The surface this binder covers on its target, a DUF1801 domain-containing protein from Chitinophaga, is built from helical segments and the loop residues beside them, including the very end of the chain shown. It mixes hydrophobic side chains with lysines and glutamates. The binder is a nanobody (VHH) of 113 residues.

Target sequence: MANKIDEFVTKLKHPLKAEIEEAIKIIRGASNDLDEDVKWGGPSFDYKEPMATMNPRITDYVVFIFHKGELIKDKSGLLEPAPKGKAYLKLHSMKEIKDNKMNIQNIVKTWIKIMNA

Starting binder sequence: DVQLQASGGGSVQAGGSLRLSCVASQNISEFEFMGWYRQVPGSQRERVALIIDDHTLIAGSVEGRFTISRDNAKNSIYLQMNNLKPEDSAVYYCRAESDDDYWGQGTQVTVSS

Backbone model:
């Protein structure tokens, strides 16, 4: 069953398409309760509020913008602070993505915990 | 064992202000988050505000009227409540969460019209 993110990625021309697919798979694996959509021209994940959106126009790395990422305490150091309370998850290679599977999933689970608080 | 003591409640006329305090028995920097919740008898407890380090999340029903803050030196968080309305009347509880979930005993706020 295709969803909007799967349809978007199927048509995507991107040098890091395989990396994008793996990152999306890892995020999905963190919870069955994420809402998926395509917003602002990219794959988007929500839980109660918007969580993260991928910017496919960046080609040097895979980047997810966490819209309220300042709220997420991330001991791994993967989340890079960004303006207006946002944070970036920048992933530069398939190895980095796979090595950080648990760290990425912990970021998603922390968002869910905050939203359920 | 962690203990949280909420205080500062009382009776006030509509439009007034109150400041709630919650003192923890431990260093509050150890918690993942702390917050304020409120409950009217017979209703479910509702989240009013959260604080995570220096970042806050305020419930829409009180946004612009309530602010949450903390003072690590005093192991305390605060809820500044301005422009109080009768519907803000409730028992207010502070919460701290880490591996375990801790709640204070509560402090009554009563707002008369």
């Amino acid at each position: 069953m295709a969803n909007k993110i799967d349809e978007f990625v199927t048509k995507l021309k991107h040098p890091l398409k395989a990396e994008i697919e793996e990152a999306i798979k890892i995020i999905r694996g963190a919870s069955n309760d994420l809402d998926e959509d395509v917003k602002w021209g990219g794959p988007s994940f929500d839980y109660k509020e918007p969580m993260a959106t991928m910017n496919p126009r960046i080609t040097d790395y895979v980047v997810f913008i966490f819209h309220k990422g300042e709220l997420i305490k991330d001991k791994s150091g993967l989340l890079e602070p960004a303006p207006k309370g946002k944070a970036y998850l920048k992933l530069h290679s398939m190895k980095e993505i796979k090595d950080n599977k648990m760290n990425i999933q912990n970021i998603v689970k922390t968002w869910i915990k905050i939203m359920n608080a | 064992d962690v203990q949280l003591q909420a205080s500062g409640g009382g009776s006030v006329q509509a439009g007034g202000s109150l400041r709630l305090s919650c003192v923890a028995s431990q260093n509050i920097s150890e918690f993942e988050f702390m917050g304020w919740y409120r409950q009217v008898p017979g209703s479910q407890r509702e989240r009013v505000a959260l604080i995570i380090d220096d970042h806050t999340l305020i419930a829409g029903s009180v946004e612009g009227r309530f602010t949450i803050s903390r003072d690590n030196a005093k192991n305390s968080i605060y809820l500044q409540m301005n422009n109080l309305k009768p519907e803000d009347s409730a028992v207010y509880y502070c919460r701290a969460e880490s591996d375990d979930d801790y709640w204070g005993q509560g402090t009554q706020v009563t707002v008369s019209s």

All structures and binding effects described here are computed; none has been measured. Numbering runs sequentially along each chain and follows no antibody scheme.

At the start, the binder's CDR2 loop meets target Glu70, Leu71, Lys73 and Ile114. Binder Phe33, Tyr37 and Leu50 gather around target Ala117, and binder Arg47 hydrogen-bonds to the backbone of target Ile114 and Ala117. Binder Glu32 and Glu97 form salt bridges with target Lys113. Each mutant is made from, and compared with, the template, meaning the best design so far.

The binder is first changed by I52S and D53E, and what follows is a large predicted impairment of binding. In the template, these CDR2 residues sit side by side, Ile52 against target Leu71 and Ile114, and Asp53 salt-bridged to target Lys73. Serine gives up hydrophobic surface, while glutamate carries the charge farther out. Either could be responsible, since the mutant has no reliable modelled position on the target. Neither is kept.

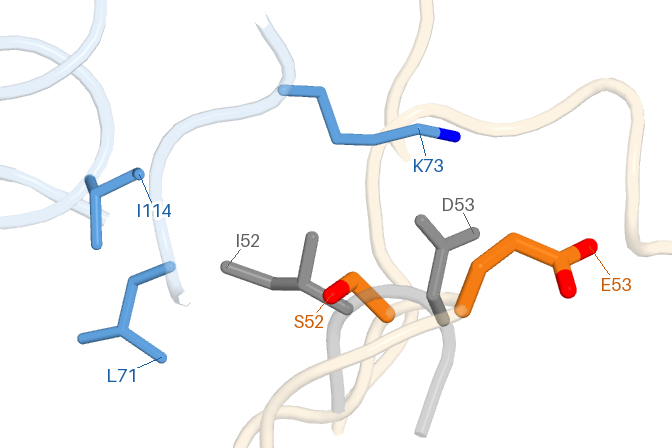
I52S and D53E are overlaid on the template's pose near target Leu71, Lys73 and Ile114, with old side chains gray, new ones orange and target residues blue. These views use one predicted model apiece and draw its polar contacts as dashes; a bond that most other predictions lack is treated as absent in the text.

With F31A and R95N, the binder is predicted to hold the target far less firmly. Phe31 in CDR1 only grazes target Lys73, as Arg95 in CDR3 does target Ala117, so their contacts hardly explain the loss. These large side chains may support the binder's own loops, but the mutant's placement is too uncertain to tell. The template stays.

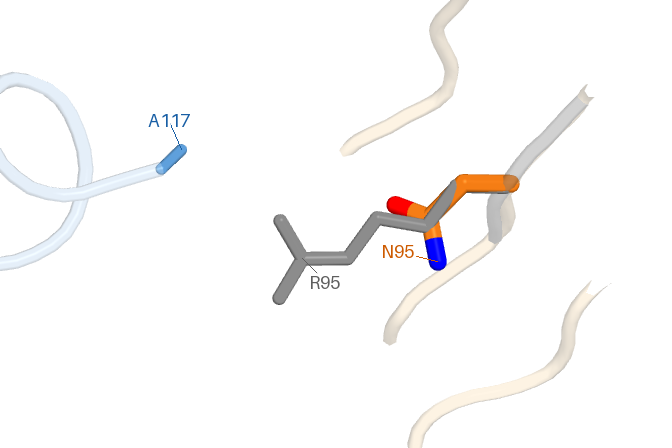
R95N is overlaid on the template's pose beside target Ala117.

Together, I52V and D53G are expected to leave the binder binding much less tightly. Valine offers one carbon fewer to target Leu71 and Ile114. Glycine removes the carboxylate that pairs with target Lys73 and may also loosen CDR2. No dependable complex emerges to separate these effects, and both substitutions are dropped.

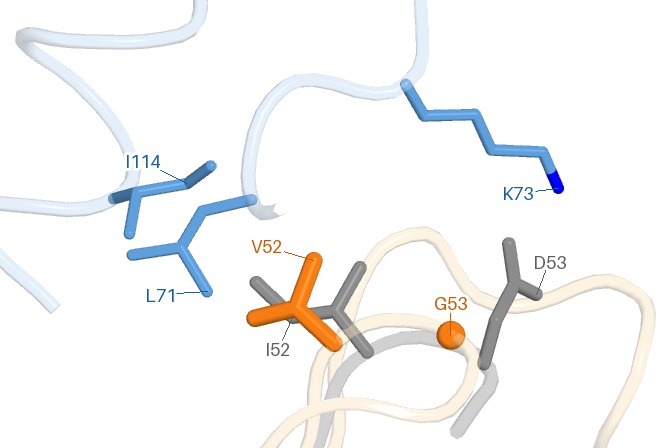
I52V and D53G are shown with target Leu71, Lys73 and Ile114.

For L50T, predicted binding is far lower. The template's Leu50, in CDR2, rests against target Ala117, whereas the mutant cannot be placed with confidence. Because this substitution comes alone, the loss belongs to position 50. Threonine is shorter and more polar than leucine, and it plausibly makes a poorer seat for the alanine's methyl group. Leucine stays.

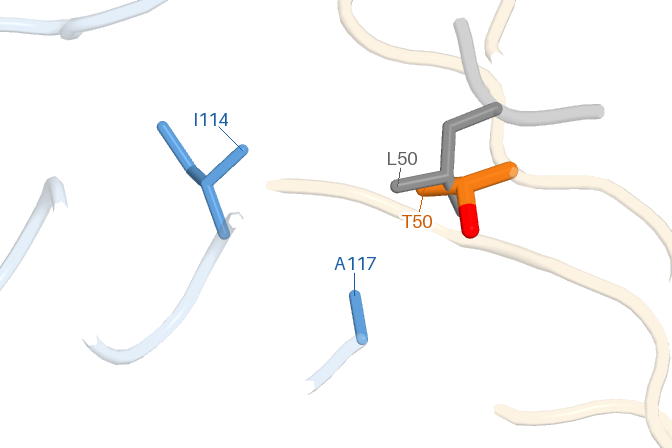
L50T is shown with target Ile114 and Ala117.

If you make H55S and S98G, predicted binding goes up. In CDR2, His55 lies against target Glu70 and hydrogen-bonds to it; Ser55 touches both target Glu70 and Leu71 and hydrogen-bonds to target Lys73 instead. In CDR3, Ser98 brushes target Lys113, while Gly98 has no lasting contact.

Elsewhere, binder Arg47 gains a hydrogen bond to the backbone of target Met115, binder Ile52 loses its packing against target Leu71, and binder Glu97 loses its salt bridge to target Lys113. The smaller serine may let the binder settle differently, though the glycine could contribute too. Both substitutions enter the template.

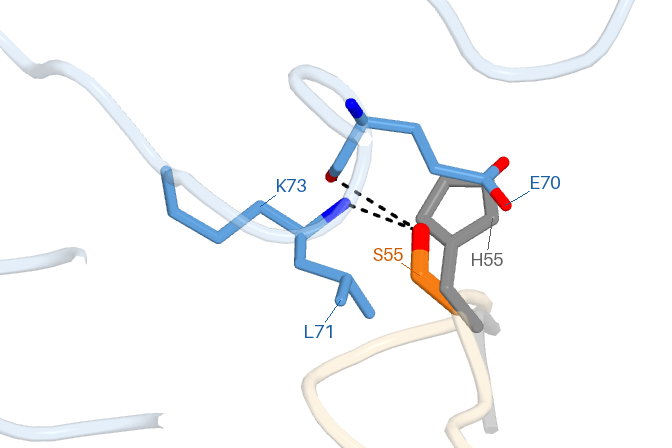
H55S is shown with target Glu70, Leu71 and Lys73.

The new template is changed by I52Y and S55E, and the predicted result is severe impairment. Binder Ile52 now lies against target Lys73 and Ile114, where a tyrosine ring may not fit. Glutamate in place of binder Ser55 would bring negative charge close to target Glu70. Crowding and repulsion are only inferences, as the mutant has no trustworthy bound structure. It is set aside.

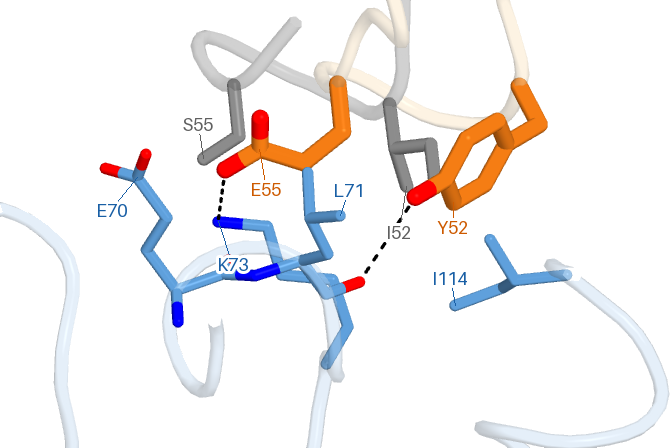
I52Y and S55E are shown with target Glu70, Leu71, Lys73 and Ile114.

With D53W and E97N, the modelled binder holds the target far less firmly. Binder Asp53 sits against target Lys73, while binder Glu97 has no persistent partner in this template. Suspicion therefore falls on exchanging a small acid for a bulky ring beside a lysine, but without a reliable complex, E97N cannot be cleared. Neither is carried forward.

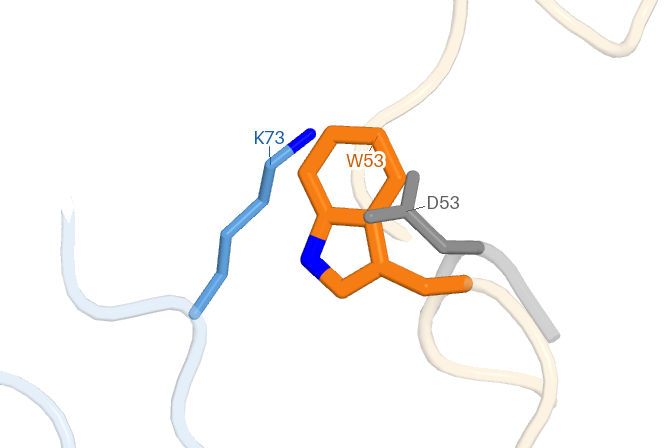
D53W is shown with target Lys73.

F33G and E97D are predicted to leave the binder binding much less tightly. Phe33 in CDR1 helps enclose target Ala117, and glycine would remove that wall entirely. Shortening binder Glu97 looks milder, although the pair is not separated and the mutant's position is unresolved. The template is unchanged.

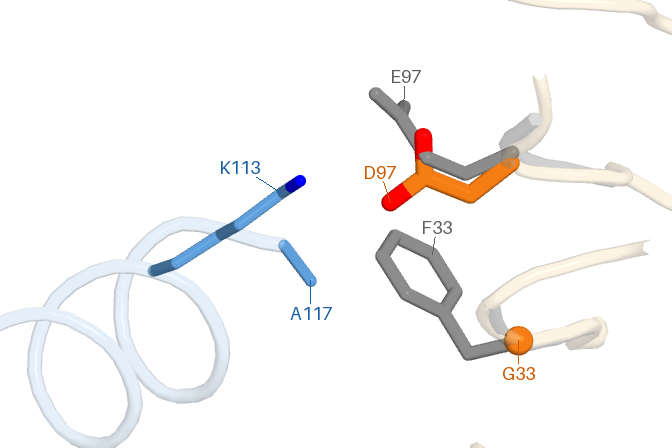
F33G and E97D are overlaid on the template's pose near target Lys113 and Ala117.

For I52V alone, computed binding is lower. Binder Ile52 presses against target Lys73 and Ile114, but valine only skims those residues and target Leu71. Binder Phe33 and Leu50 pick up contact with target Ile114, and binder Glu97 with target Lys113, without making up the difference. Even a conservative substitution can matter when the missing carbon seems to supply the reach. Isoleucine stays.

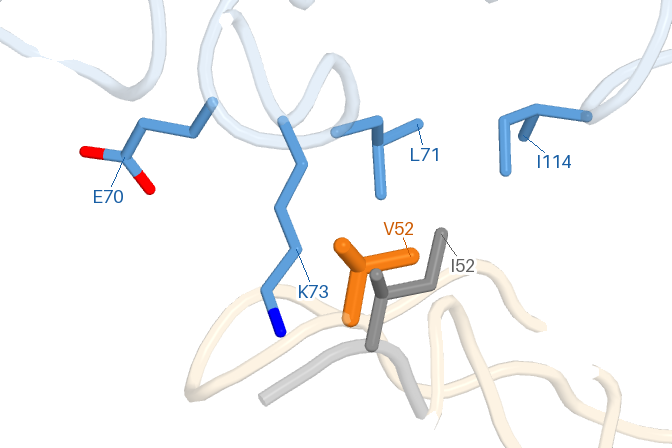
I52V is shown with target Glu70, Leu71, Lys73 and Ile114.

If you make L50I and S55K, predicted binding goes down. Binder Ile50, branched closer to the backbone than leucine, exchanges packing against target Ala117 for glancing contact with it and target Ile114. Binder Lys55 still lies against target Glu70 but forms no salt bridge, and it loses serine's contact with target Leu71 and hydrogen bond to target Lys73. Binder Ile52 regains target Leu71, and binder Glu97 its salt bridge to target Lys113, apparently too little compensation. The template stays.

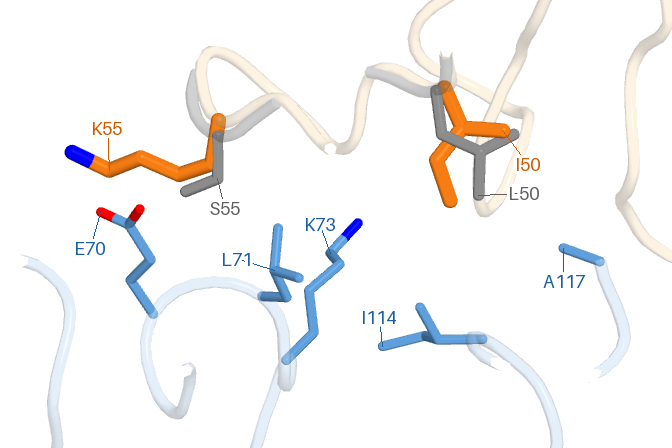
L50I and S55K are shown with target Glu70, Leu71, Lys73, Ile114 and Ala117.

The binder is changed by I52V and S55L, and a large predicted impairment follows. The mutant finds no convincing placement and fares worse than I52V alone, which suggests an added cost from leucine. It is bulkier than binder Ser55, and its side chain cannot hydrogen-bond to target Lys73. Both substitutions are dropped.

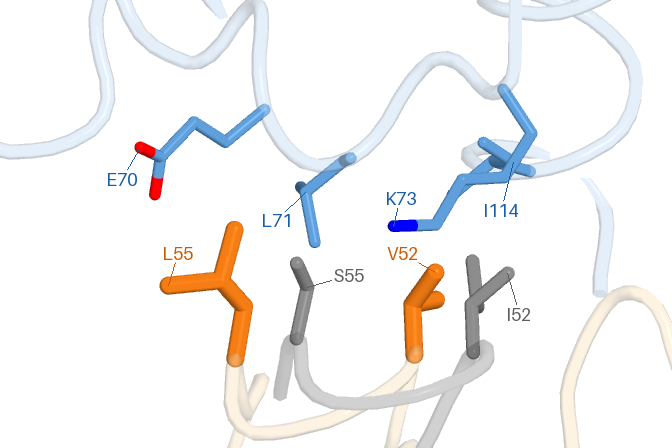
I52V and S55L are shown with target Glu70, Leu71, Lys73 and Ile114.

With D53G and S55N, the binder is expected to hold the target much less firmly. Both original residues engage target Lys73. Glycine removes a side chain, and asparagine, though able to hydrogen-bond, needs more room and a different geometry than serine. The modelled complex is too uncertain to show which matters more, and neither is kept.

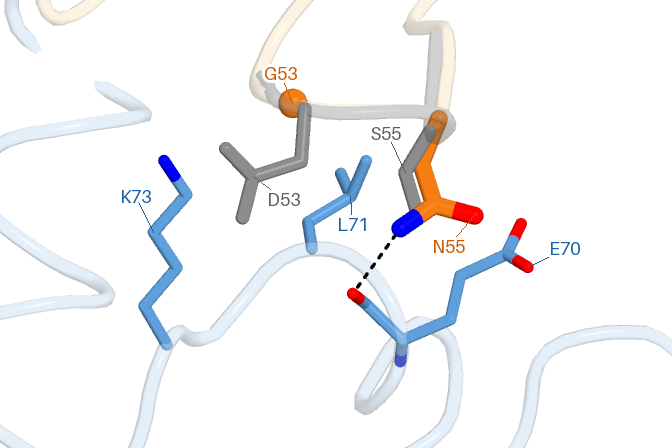
D53G and S55N are shown with target Glu70, Leu71 and Lys73.

By prediction, L50D and D54Y leave the binder binding far less tightly. Aspartate puts a charge where binder Leu50 makes hydrophobic contact with target Ala117, so a loss would fit the result for threonine. Asp54 in CDR2 only brushes target Lys73, but removing its charge could also count. The mutant has no clear bound arrangement and is discarded.

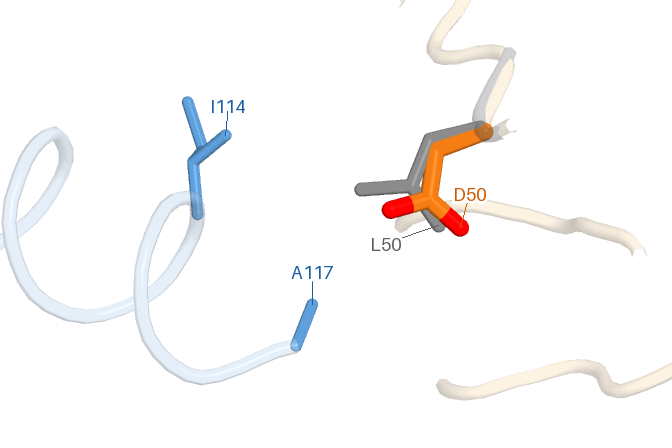
L50D is overlaid on the template's pose near target Ile114 and Ala117.

For S55P with R95E, predicted binding is far lower. Proline constrains the CDR2 backbone and lacks a hydroxyl to offer target Lys73. Glutamate reverses the charge of binder Arg95, at the fringe of target Ala117. Either might disturb the interface, and no reliable structure decides between them. The template stays.

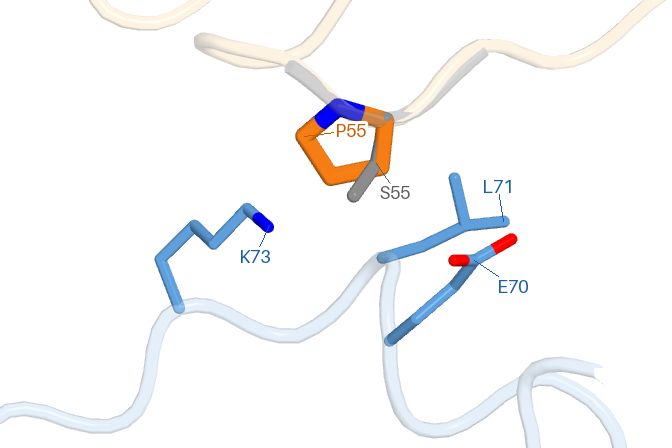
S55P is overlaid on the template's pose near target Glu70, Leu71 and Lys73.

If you make L50I and D53L, computed binding goes sharply down. The first reshapes the binder side chain against target Ala117, and the second removes an acid beside target Lys73. Unlike the earlier mutant carrying L50I, this one cannot be positioned reliably. That hints at a cost from D53L, though neither substitution is tested alone. Both are dropped.

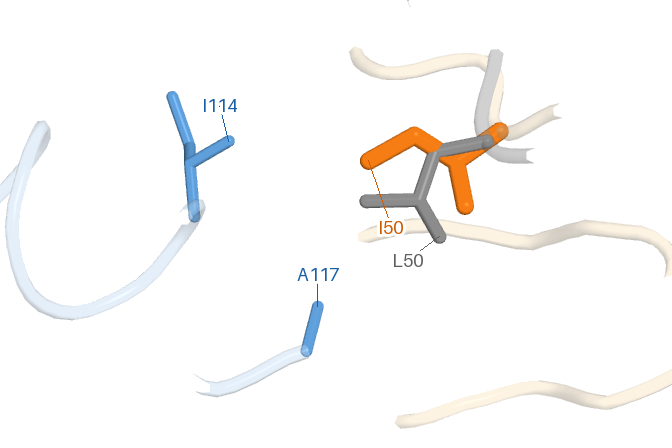
L50I is shown with target Ile114 and Ala117.

The binder is changed by S55Y alone, and the predicted consequence is severe impairment. Binder Ser55 fits among target Glu70, Leu71 and Lys73, while the mutant yields no credible complex. Tyrosine also has a hydroxyl, but carries it at the far end of a large ring, so size and reach are the likely problem. Serine stays.

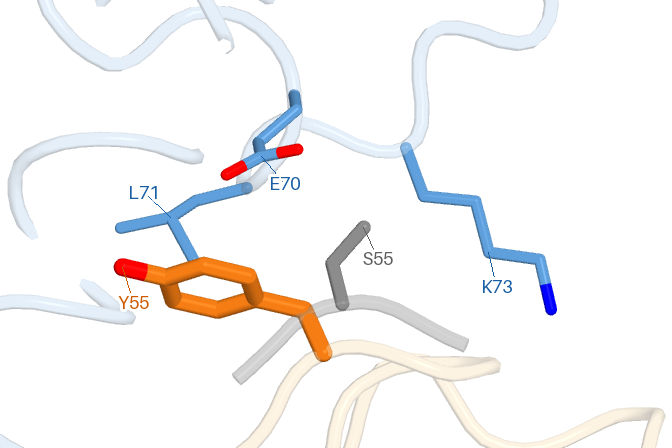
S55Y is shown with target Glu70, Leu71 and Lys73.

With E97I, the binder is predicted to hold the target more firmly. Glu97 in CDR3 has no stable target contact in the template, and Ile97 itself only grazes target Ala117. The gains appear elsewhere: binder Phe33 now lies against target Lys113 and Ile114, and binder Ile52 recovers target Leu71. Replacing an unpaired charge with a hydrophobic side chain may let the surrounding surfaces close up. E97I joins the template.

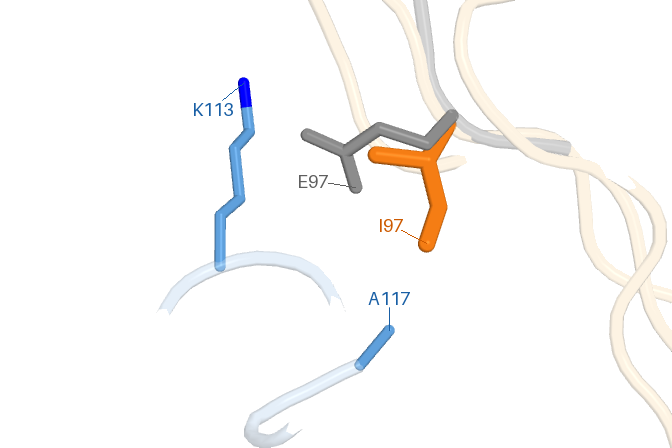
E97I is shown with target Lys113 and Ala117.

E30Q and D100N are predicted to leave the binder binding more tightly. Neither position 30 in CDR1 nor position 100 in CDR3 keeps contact with the target, before or after, so contacts do not explain the gain. Both substitutions turn an acid into a neutral amide, which might alter longer-range electrostatics or loop shape. Both are carried forward.

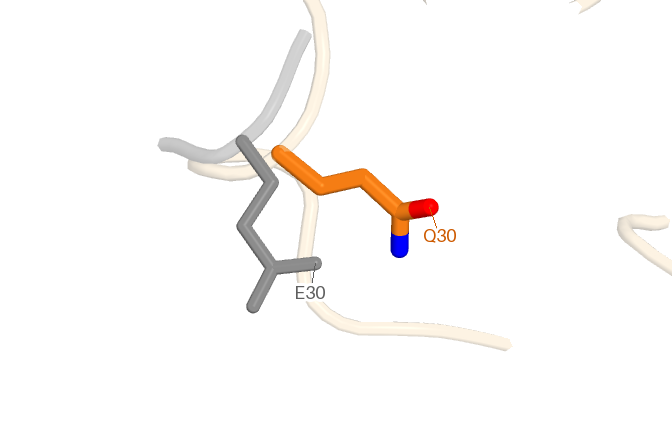
E30Q is shown with no target residue near enough to draw.

The best design overall combines E30Q, H55S, E97I, S98G and D100N. Its predicted binding is far better than that of the starting binder, and its interface is modelled with moderate confidence.

Final binder sequence: DVQLQASGGGSVQAGGSLRLSCVASQNISQFEFMGWYRQVPGSQRERVALIIDDSTLIAGSVEGRFTISRDNAKNSIYLQMNNLKPEDSAVYYCRAIGDNDYWGQGTQVTVSS

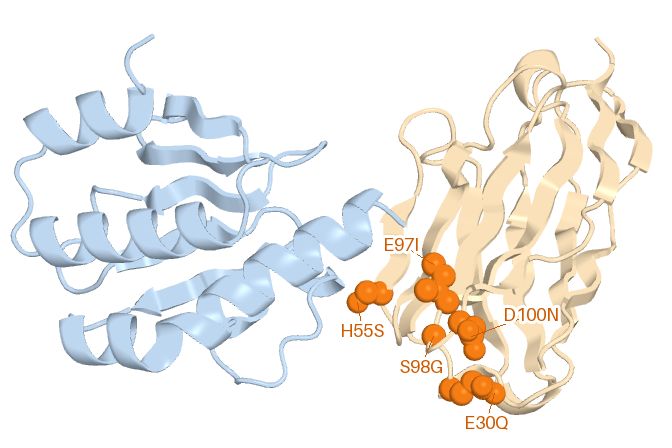
The final complex is shown with the target pale blue, the binder pale orange and side chains that differ from the start as orange spheres.

The predictions favor a binder that cups the end of the target chain in hydrophobic side chains. Binder Phe33, Tyr37 and Leu50 surround target Ala117, with Phe33 also reaching target Lys113 and Ile114. Binder Arg47 hydrogen-bonds to the backbone of target Ile114, Met115 and Ala117, and binder Glu32 pairs with target Lys113. Binder positions 32, 37 and 47 are never varied, so their importance rests on modelled contacts alone.

In CDR2, the preference is for leucine at 50, isoleucine at 52 to span target Leu71, Lys73 and Ile114, and a small polar serine at 55. Binder Asp53 lies against target Lys73, binder Asp54 forms a salt bridge with it, and binder Leu57 covers target Leu71. In CDR3, isoleucine is favored over an unpaired glutamate at 97, and away from the interface, neutral amides at binder positions 30 and 100 are favored as a pair.

The clearest things to avoid are a small polar residue at binder position 50, a shorter side chain at 52 and a bulky one at 55. Paired substitutions also argue, less directly, against replacing binder Phe33, Asp53 or Arg95.